Fitting a minibinder to a truncated hemoglobin

A protein surface that mixes greasy, polar and charged side chains sets a binder a difficult chemical problem. Nonpolar groups need covering, while any charge or amide that is shielded from water needs a new partner. The group 1 truncated hemoglobin from Pseudomonadota presents such a surface, here to a minibinder of 90 residues.

Target sequence: MKQFKFRPAALAMISGMVLACSAVNAHAGYYEEFGQKQGIANIIDDFVGVVAADNRINSYFAHANIPALKAALTNQVCEALGGPCKYTGPAMGPLHHSMGVTQAAFNALTEDLIIAMDQHHVSVPAQNHLIKILAPMSKDIITK

Starting binder sequence: MESLKEFLEELLDEDFPSDYDYLFYVILGKLYEAVEDGDFDPNDREDNEEFLDEFRERMRGVGEDDPEERREAKEVYNRIKKYFEEKLSQ

Predicted complex (target, then binder):
Amino acid sequence: MKQFKFRPAALAMISGMVLACSAVNAHAGYYEEFGQKQGIANIIDDFVGVVAADNRINSYFAHANIPALKAALTNQVCEALGGPCKYTGPAMGPLHHSMGVTQAAFNALTEDLIIAMDQHHVSVPAQNHLIKILAPMSKDIITK
Amino acid sequence: MESLKEFLEELLDEDFPSDYDYLFYVILGKLYEAVEDGDFDPNDREDNEEFLDEFRERMRGVGEDDPEERREAKEVYNRIKKYFEEKLSQ
Repeated sequence: MKQFKFRPAALAMISGMVLACSAVNAHAGYYEEFGQKQGIANIIDDFVGVVAADNRINSYFAHANIPALKAALTNQVCEALGGPCKYTGPAMGPLHHSMGVTQAAFNALTEDLIIAMDQHHVSVPAQNHLIKILAPMSKDIITK
Repeated sequence: MESLKEFLEELLDEDFPSDYDYLFYVILGKLYEAVEDGDFDPNDREDNEEFLDEFRERMRGVGEDDPEERREAKEVYNRIKKYFEEKLSQ
């Protein structure tokens, strides 16, 4: 039977010292789990590829400047995860309002993001953290 | 007894108050698509158990800091599980 954790059992006895180190490592957070800015950029690269192949939603991006889109998304995710980046593009609501994004389209975008995060071995709890941050933005994007 | 498709349509129309609502929509939407494609049989215990296991796996970390979010995820899970159990008893 595979052990579920390679616990350094001796390090468990040093929890007081590790607690001080854990306070430092606790700041590592989700930004570090995504692999900092470069890891985020790699995930976004694959995400945009998944979206481009997704006939449910790729029409929304038929005229997009792909390099600019990737850079903007990378900064947005980096900032959302507590990284040192700033999203400097238009607010997401006004940017997407004229595109007519539906609930079904945003659900498909979320699915494609999960596919990309899975491909990069982002832990499920970290993925769900990002999804929770992005969910309120759908209220500003979905038009009806 | 209502079909799995009808049951899922009712669930997908619900307003989930937590910020994890899109996670529910994605996971339930995948099941709905599998039903439409003929790739899921709610009379097959293995299909049912595989989906419930996937649901639990995709929910890891949800509600870690918020008991209401955790309770909501458990409630959705239990409603699906109850539907499957009732279906198998038919």

All structures and binding effects described here come from computation, not from experiments at the bench.

In the starting model, the binder's second helix lies against the target's Phe106, Asn107, Thr110, Glu111, Ala135 and Ser138. Binder loops reach the target's Val124, Pro125, Asn128, Lys132 and Pro136. The binder's Asp21, Arg58 and Glu69 form salt bridges with the target's Lys139, Asp118 and Lys132, respectively. Each step edits the binder and is compared with the best design so far.

Step 1 makes the edit R58K, and predicted affinity is much lower. From the binder's third helix, Arg58 pairs with the target's Asp118, hydrogen-bonds to Gln127 and makes a backbone hydrogen bond with Asn128. Lysine keeps only the backbone bond. Positive charge alone seems insufficient, probably because a shorter side chain ending in an amine cannot serve both partners as arginine's broad guanidinium group does.

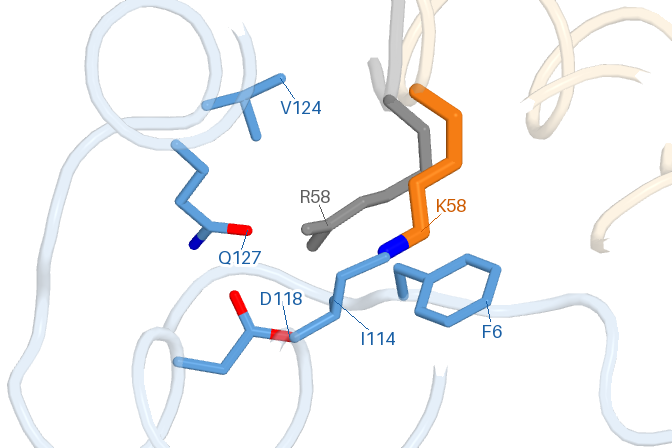
R58K is shown with the old side chain in gray, the new one in orange, and target residues including Asp118 and Gln127 in blue. These views use one predicted model apiece and draw its polar contacts as dashes; the description keeps to bonds found in a majority of the models.

Step 2 introduces E57K, also in the third helix, and the variant ranks worse. Both glutamate and lysine only graze the target's Val124. Next door, however, the binder's Arg58 loses its salt bridge to Asp118 and rests against Ile114. The charge reversal may act indirectly, by unsettling this neighbor.

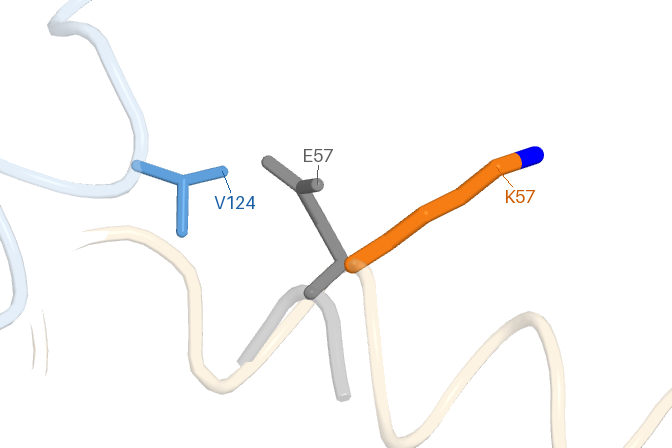
E57K is shown beside the target's Val124.

Step 3 combines D19P and Y20F, a pair that underperforms in silico. In this binder loop, Asp19 touches the target's Lys132 and Pro136, whereas proline reaches only Lys132. Phenylalanine preserves tyrosine's contacts with Asn128 and Lys132. The binder's Arg58 again loses its bridge to Asp118, but neither edit can be singled out as the cause.

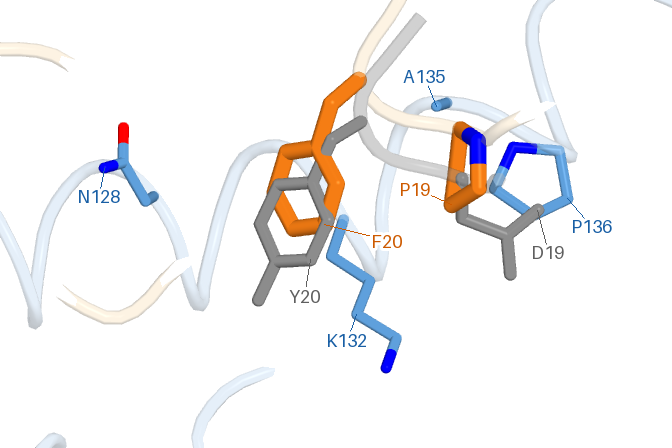
D19P and Y20F are shown with the target's Asn128, Lys132, Ala135 and Pro136.

With R58E in step 4, predicted affinity decreases sharply. The model cannot place this binder reliably, so no new contacts can be described. Putting a carboxylate where arginine faced the target's Asp118 would be expected to turn attraction into repulsion.

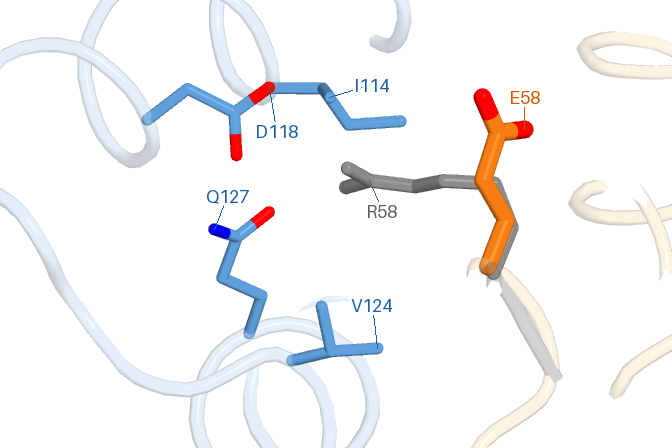
R58E, laid onto the earlier design's pose, is shown near the target's Asp118 and Gln127.

Step 5 pairs E33W with R60G and is predicted to be very harmful. Tryptophan removes a second-helix negative charge that sat near the target's Glu111, but finds no lasting contact. In the loop, glycine keeps the backbone hydrogen bond to Asn128 while giving up arginine's packing against Val124 and Pro125. The binder also moves on the target, and its Asp21 parts from Lys139. Lost packing and a floppier loop are plausible causes, though the edits are not tested separately.

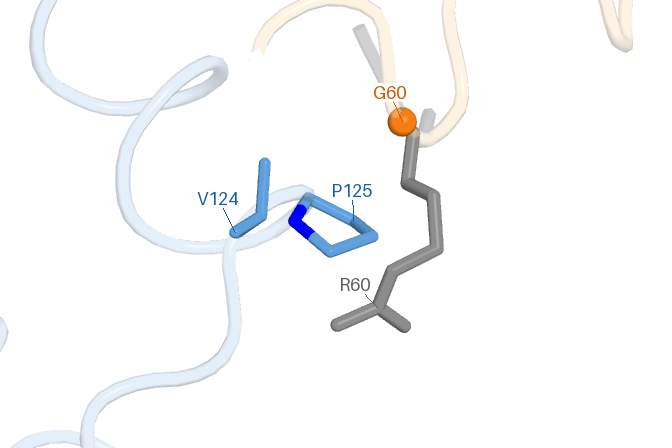
R60G is shown with the target's Val124 and Pro125.

Step 6 tries Y25K with E33R, which together are predicted to be harmless, leaving the ranking about the same. On the second helix, lysine lies against the target's Asn107 as tyrosine did. Arg33 forms a salt bridge with the target's Glu111 but approaches its positively charged Arg56, and the binder's Asp21 loses its bridge to Lys139. Gains and losses may cancel, and the starting design remains the best design so far.

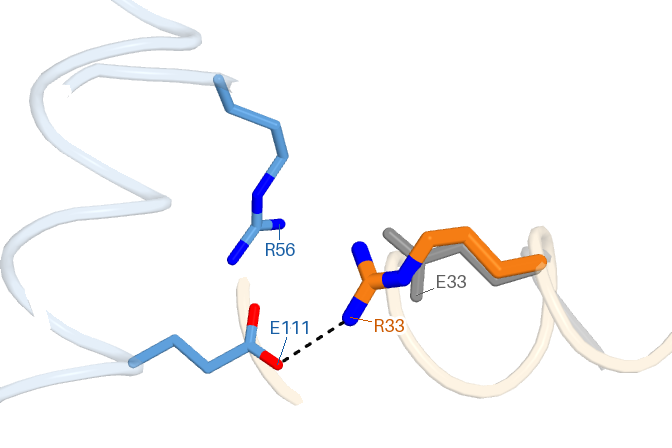
E33R is shown with the target's Arg56 and Glu111, with the old binder laid onto the new pose.

In step 7, D19E ranks worse. The longer acid gains a salt bridge with the target's Lys132 but loses contact with Pro136, as proline did at this position. The Pro136 contact may be worth more than an exposed ion pair, especially with a lysine that the binder's Glu69 already engages.

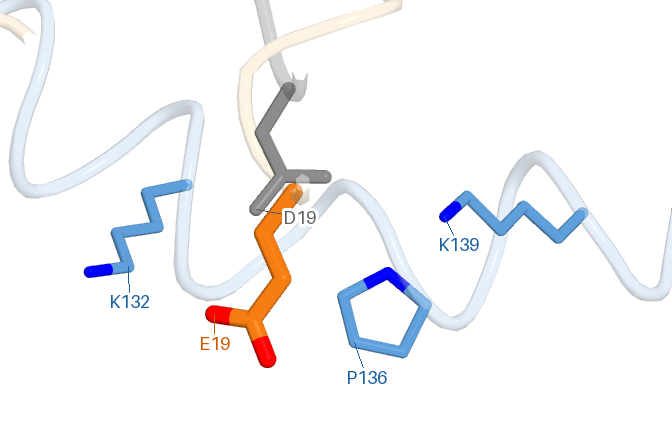
D19E is shown with the target's Lys132, Pro136 and Lys139.

Step 8 brings L23V and R58V, and predicted affinity is far lower. No dependable complex emerges. Leu23, on the second helix, had only brushed the target's Ile114, Asn128 and Ile131, while a valine at 58 cannot supply arginine's salt bridge or side-chain hydrogen bond. Losing arginine could be enough, judging from steps 1 and 4, so the effect of L23V is unknown.

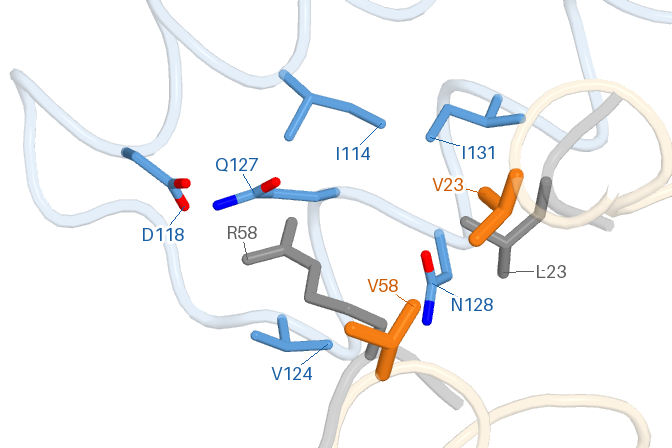
R58V and L23V, laid onto the earlier design's pose, are shown with target residues including Ile114, Asp118, Gln127 and Ile131.

Y25I, in step 9, underperforms badly in silico. Tyrosine rests against the target's Asn107, but isoleucine makes only glancing contact with it and Gln103. The binder settles differently, losing the bridge from its Asp21 to Lys139 and the hydrogen bond from its Tyr22 to Ser138. Since lysine also reached Asn107, this position may need length more than an aromatic ring.

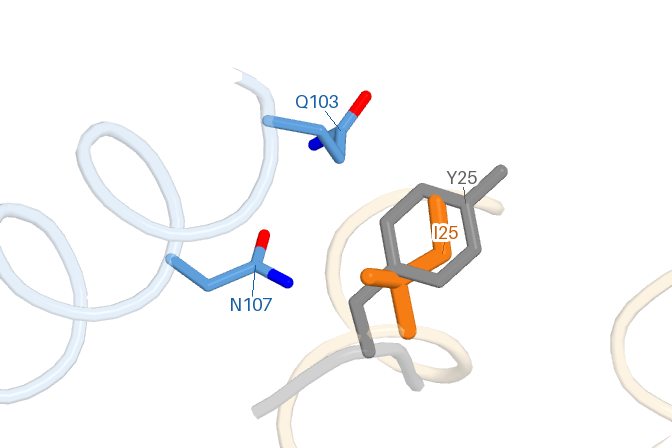
Y25I is shown with the target's Gln103 and Asn107.

Step 10 makes the edit K30A and ranks much worse. This second-helix lysine only skims the target's Glu111, and alanine instead touches Phe4. Elsewhere, the binder's Asp21 separates from Lys139 and its Tyr22 from Asn107. The local contacts do not explain so large a drop, although a positive charge near Glu111 could help without forming a close pair.

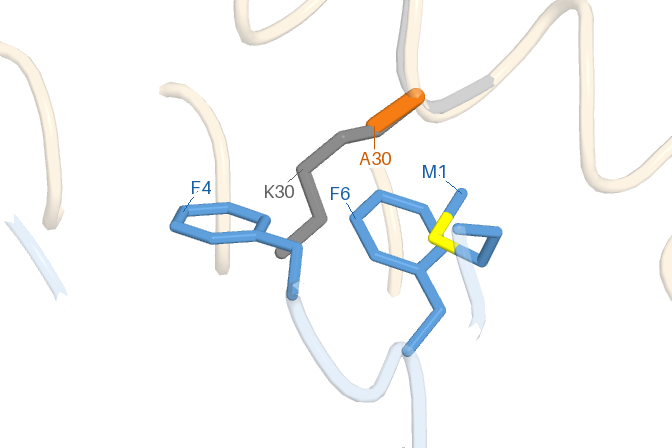
K30A is shown with the target's Met1, Phe4 and Phe6, with the old binder laid onto the new pose.

With E69D in step 11, predicted affinity decreases. Glu69 extends from the fourth helix to pair with the target's Lys132, whereas aspartate holds no consistent contact. Several other contacts fade, including that of the binder's Val62 with Asn128. One methylene less apparently leaves the charge out of reach.

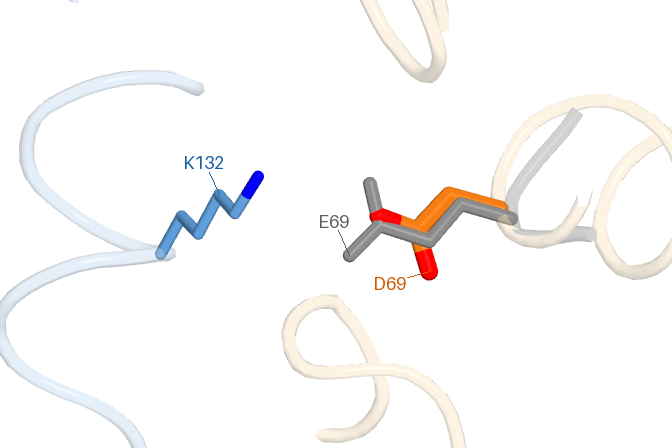
E69D is shown with the target's Lys132, with the old binder laid onto the new pose.

Step 12 combines Y32R and R60Q, and predicted affinity is higher. Neither side chain at position 32, in the second helix, keeps a contact with the target. Gln60 retains arginine's packing against Val124 and Pro125 and the backbone bond to Asn128. The gain appears elsewhere, as the binder's Lys30 now lies against the target's Phe4 and Phe6 and hydrogen-bonds to the backbone of Gln3. How the edits bring this about, and which matters more, is unclear. Both are carried forward in the new best design so far.

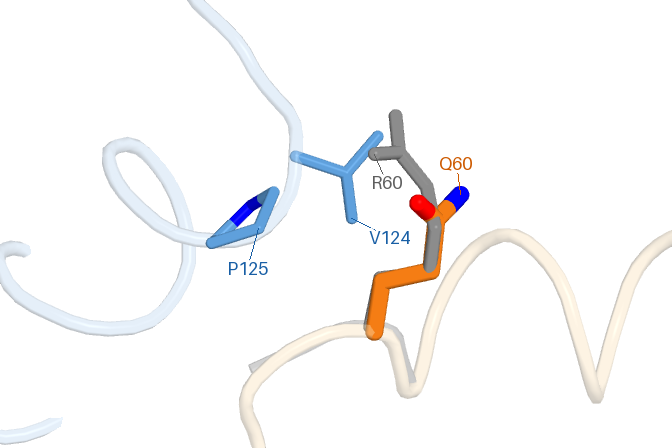
R60Q is shown with the target's Val124 and Pro125, with the old binder laid onto the new pose.

Step 13 tests R58Y on this design, and it is predicted to be strongly harmful. Arg58 here keeps its earlier bonds and also touches the target's Phe6, despite the nearby positive charge of Arg7. With tyrosine, the binder's placement becomes uncertain. A ring and a hydroxyl seem no substitute for a charged group that engages both Asp118 and Gln127.

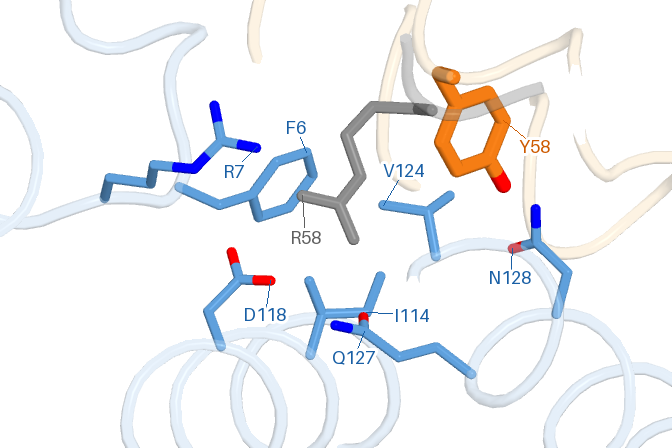
R58Y, laid onto the earlier design's pose, is shown with target residues including Phe6, Arg7, Asp118 and Gln127.

In step 14, D21Y underperforms in silico. In the best design so far, Asp21, at the start of the second helix, makes only faint contact with the target's Ala135. Tyrosine adds hydrogen bonds to Ser138 and the Ala135 backbone, while the binder's Glu33 loses a salt bridge it has formed with Arg56. The new bonds may not repay that loss or the removal of an acid near the target's Lys139.

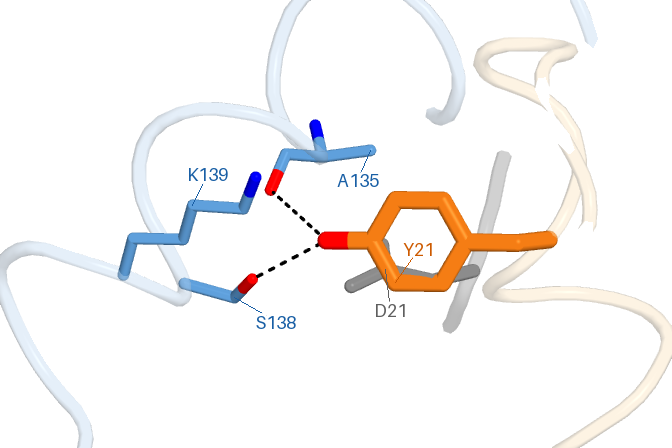
D21Y is shown with the target's Ala135, Ser138 and Lys139.

Step 15 joins V26Y with Q60L, and predicted affinity falls steeply. Val26, on the second helix, fits against the target's Phe6, Asn107, Thr110 and Glu111. Tyrosine keeps the latter two and gains Ile114, but loses Phe6 and Asn107, and the binder's Lys30 lets go of Gln3, Phe4 and Glu111. Leu60 preserves glutamine's contacts. Crowding by the ring is therefore a reasonable suspicion, though leucine cannot be cleared.

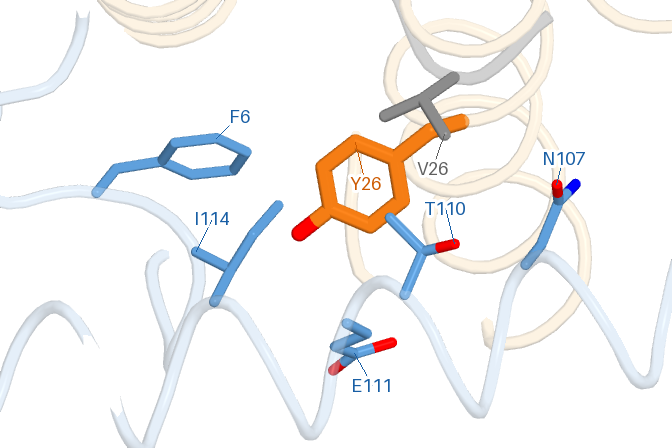
V26Y is shown with the target's Phe6, Asn107, Thr110, Glu111 and Ile114.

Step 16 makes the edits Y20D and E33R and ranks far worse. Tyr20 lies against the target's Asn128 and Lys132, but aspartate scarcely reaches Lys132. Arg33 trades glutamate's bridge with Arg56 for one with Glu111, while pressing against the like-charged Arg56. The binder's Tyr22 also leaves Ser138. E33R was tolerated in step 6, which casts suspicion on the lost ring, but both the background and the accompanying edit differ.

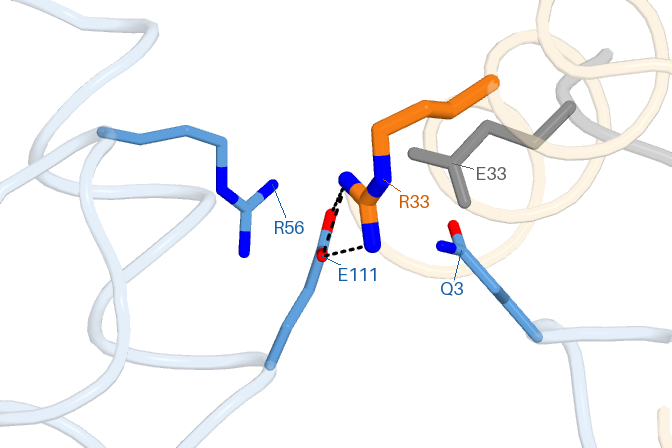
E33R is shown with the target's Gln3, Arg56 and Glu111.

With Y22V in step 17, predicted affinity increases. On the second helix, Tyr22 touches the target's Phe106, Asn107 and Ala135 and hydrogen-bonds to Ser138. Valine gives up Asn107 and Ser138 and sits against Phe106, Thr110 and Ala135, while the binder's Val26 loses touch with Phe6. A compact nonpolar group may suit this largely nonpolar patch better, making the hydrogen bond dispensable. The edit is kept.

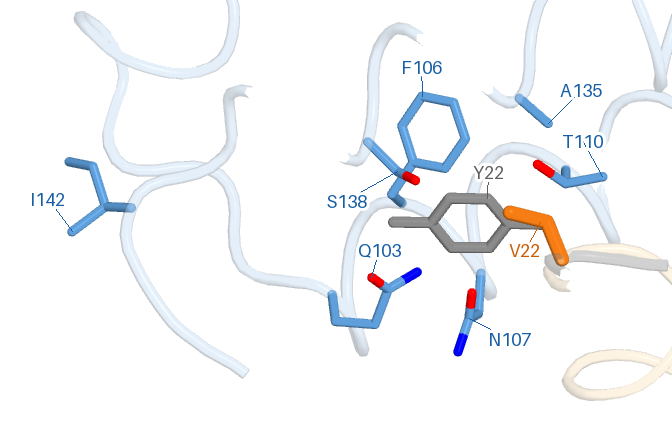
Y22V is shown with target residues including Phe106, Asn107, Thr110, Ala135 and Ser138.

The best design overall carries Y22V, Y32R and R60Q. It ranks far better than the start, and its interface is modelled with confidence.

Final binder sequence: MESLKEFLEELLDEDFPSDYDVLFYVILGKLREAVEDGDFDPNDREDNEEFLDEFRERMQGVGEDDPEERREAKEVYNRIKKYFEEKLSQ

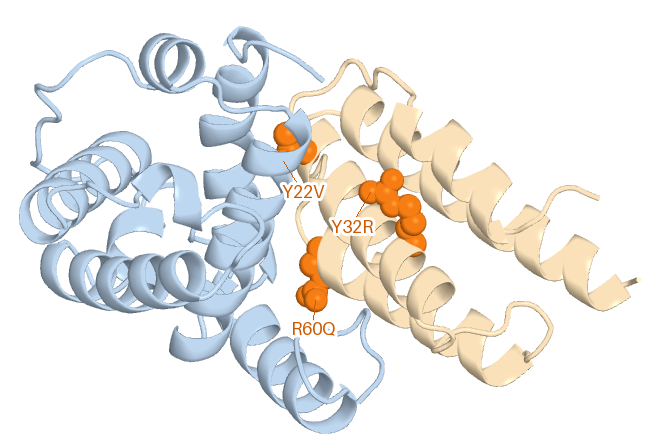
The final complex is shown with the target in pale blue, the binder in pale orange, and the side chains that differ from the start as orange spheres.

The predictions favor, most clearly, arginine at binder position 58, facing the target's Asp118 and Gln127. Along the second helix, they favor a compact nonpolar residue at 22 against Phe106, Thr110 and Ala135, a side chain at 25 long enough to reach Asn107, and lysine at 30 near Glu111, Phe4 and Phe6. Toward the target's lysines, they prefer aspartates at binder positions 19 and 21 and the longer glutamate at 69. Paired edits give weaker support for a ring at 20, valine at 26 and glutamine at 60, the last together with arginine at 32. The final model also engages the target's amino-terminal loop through the binder's Asp37, Asp39, Phe40, Asp47, Glu50, Phe51 and Glu54, none of which is tested by an edit.

The predictions argue against replacing the binder's Arg58, reversing the charge beside it at 57, or shortening the side chains at 25, 30 and 69. They also warn against judging an edit by its new polar bonds alone, since D19E and D21Y each add some and still lower predicted affinity.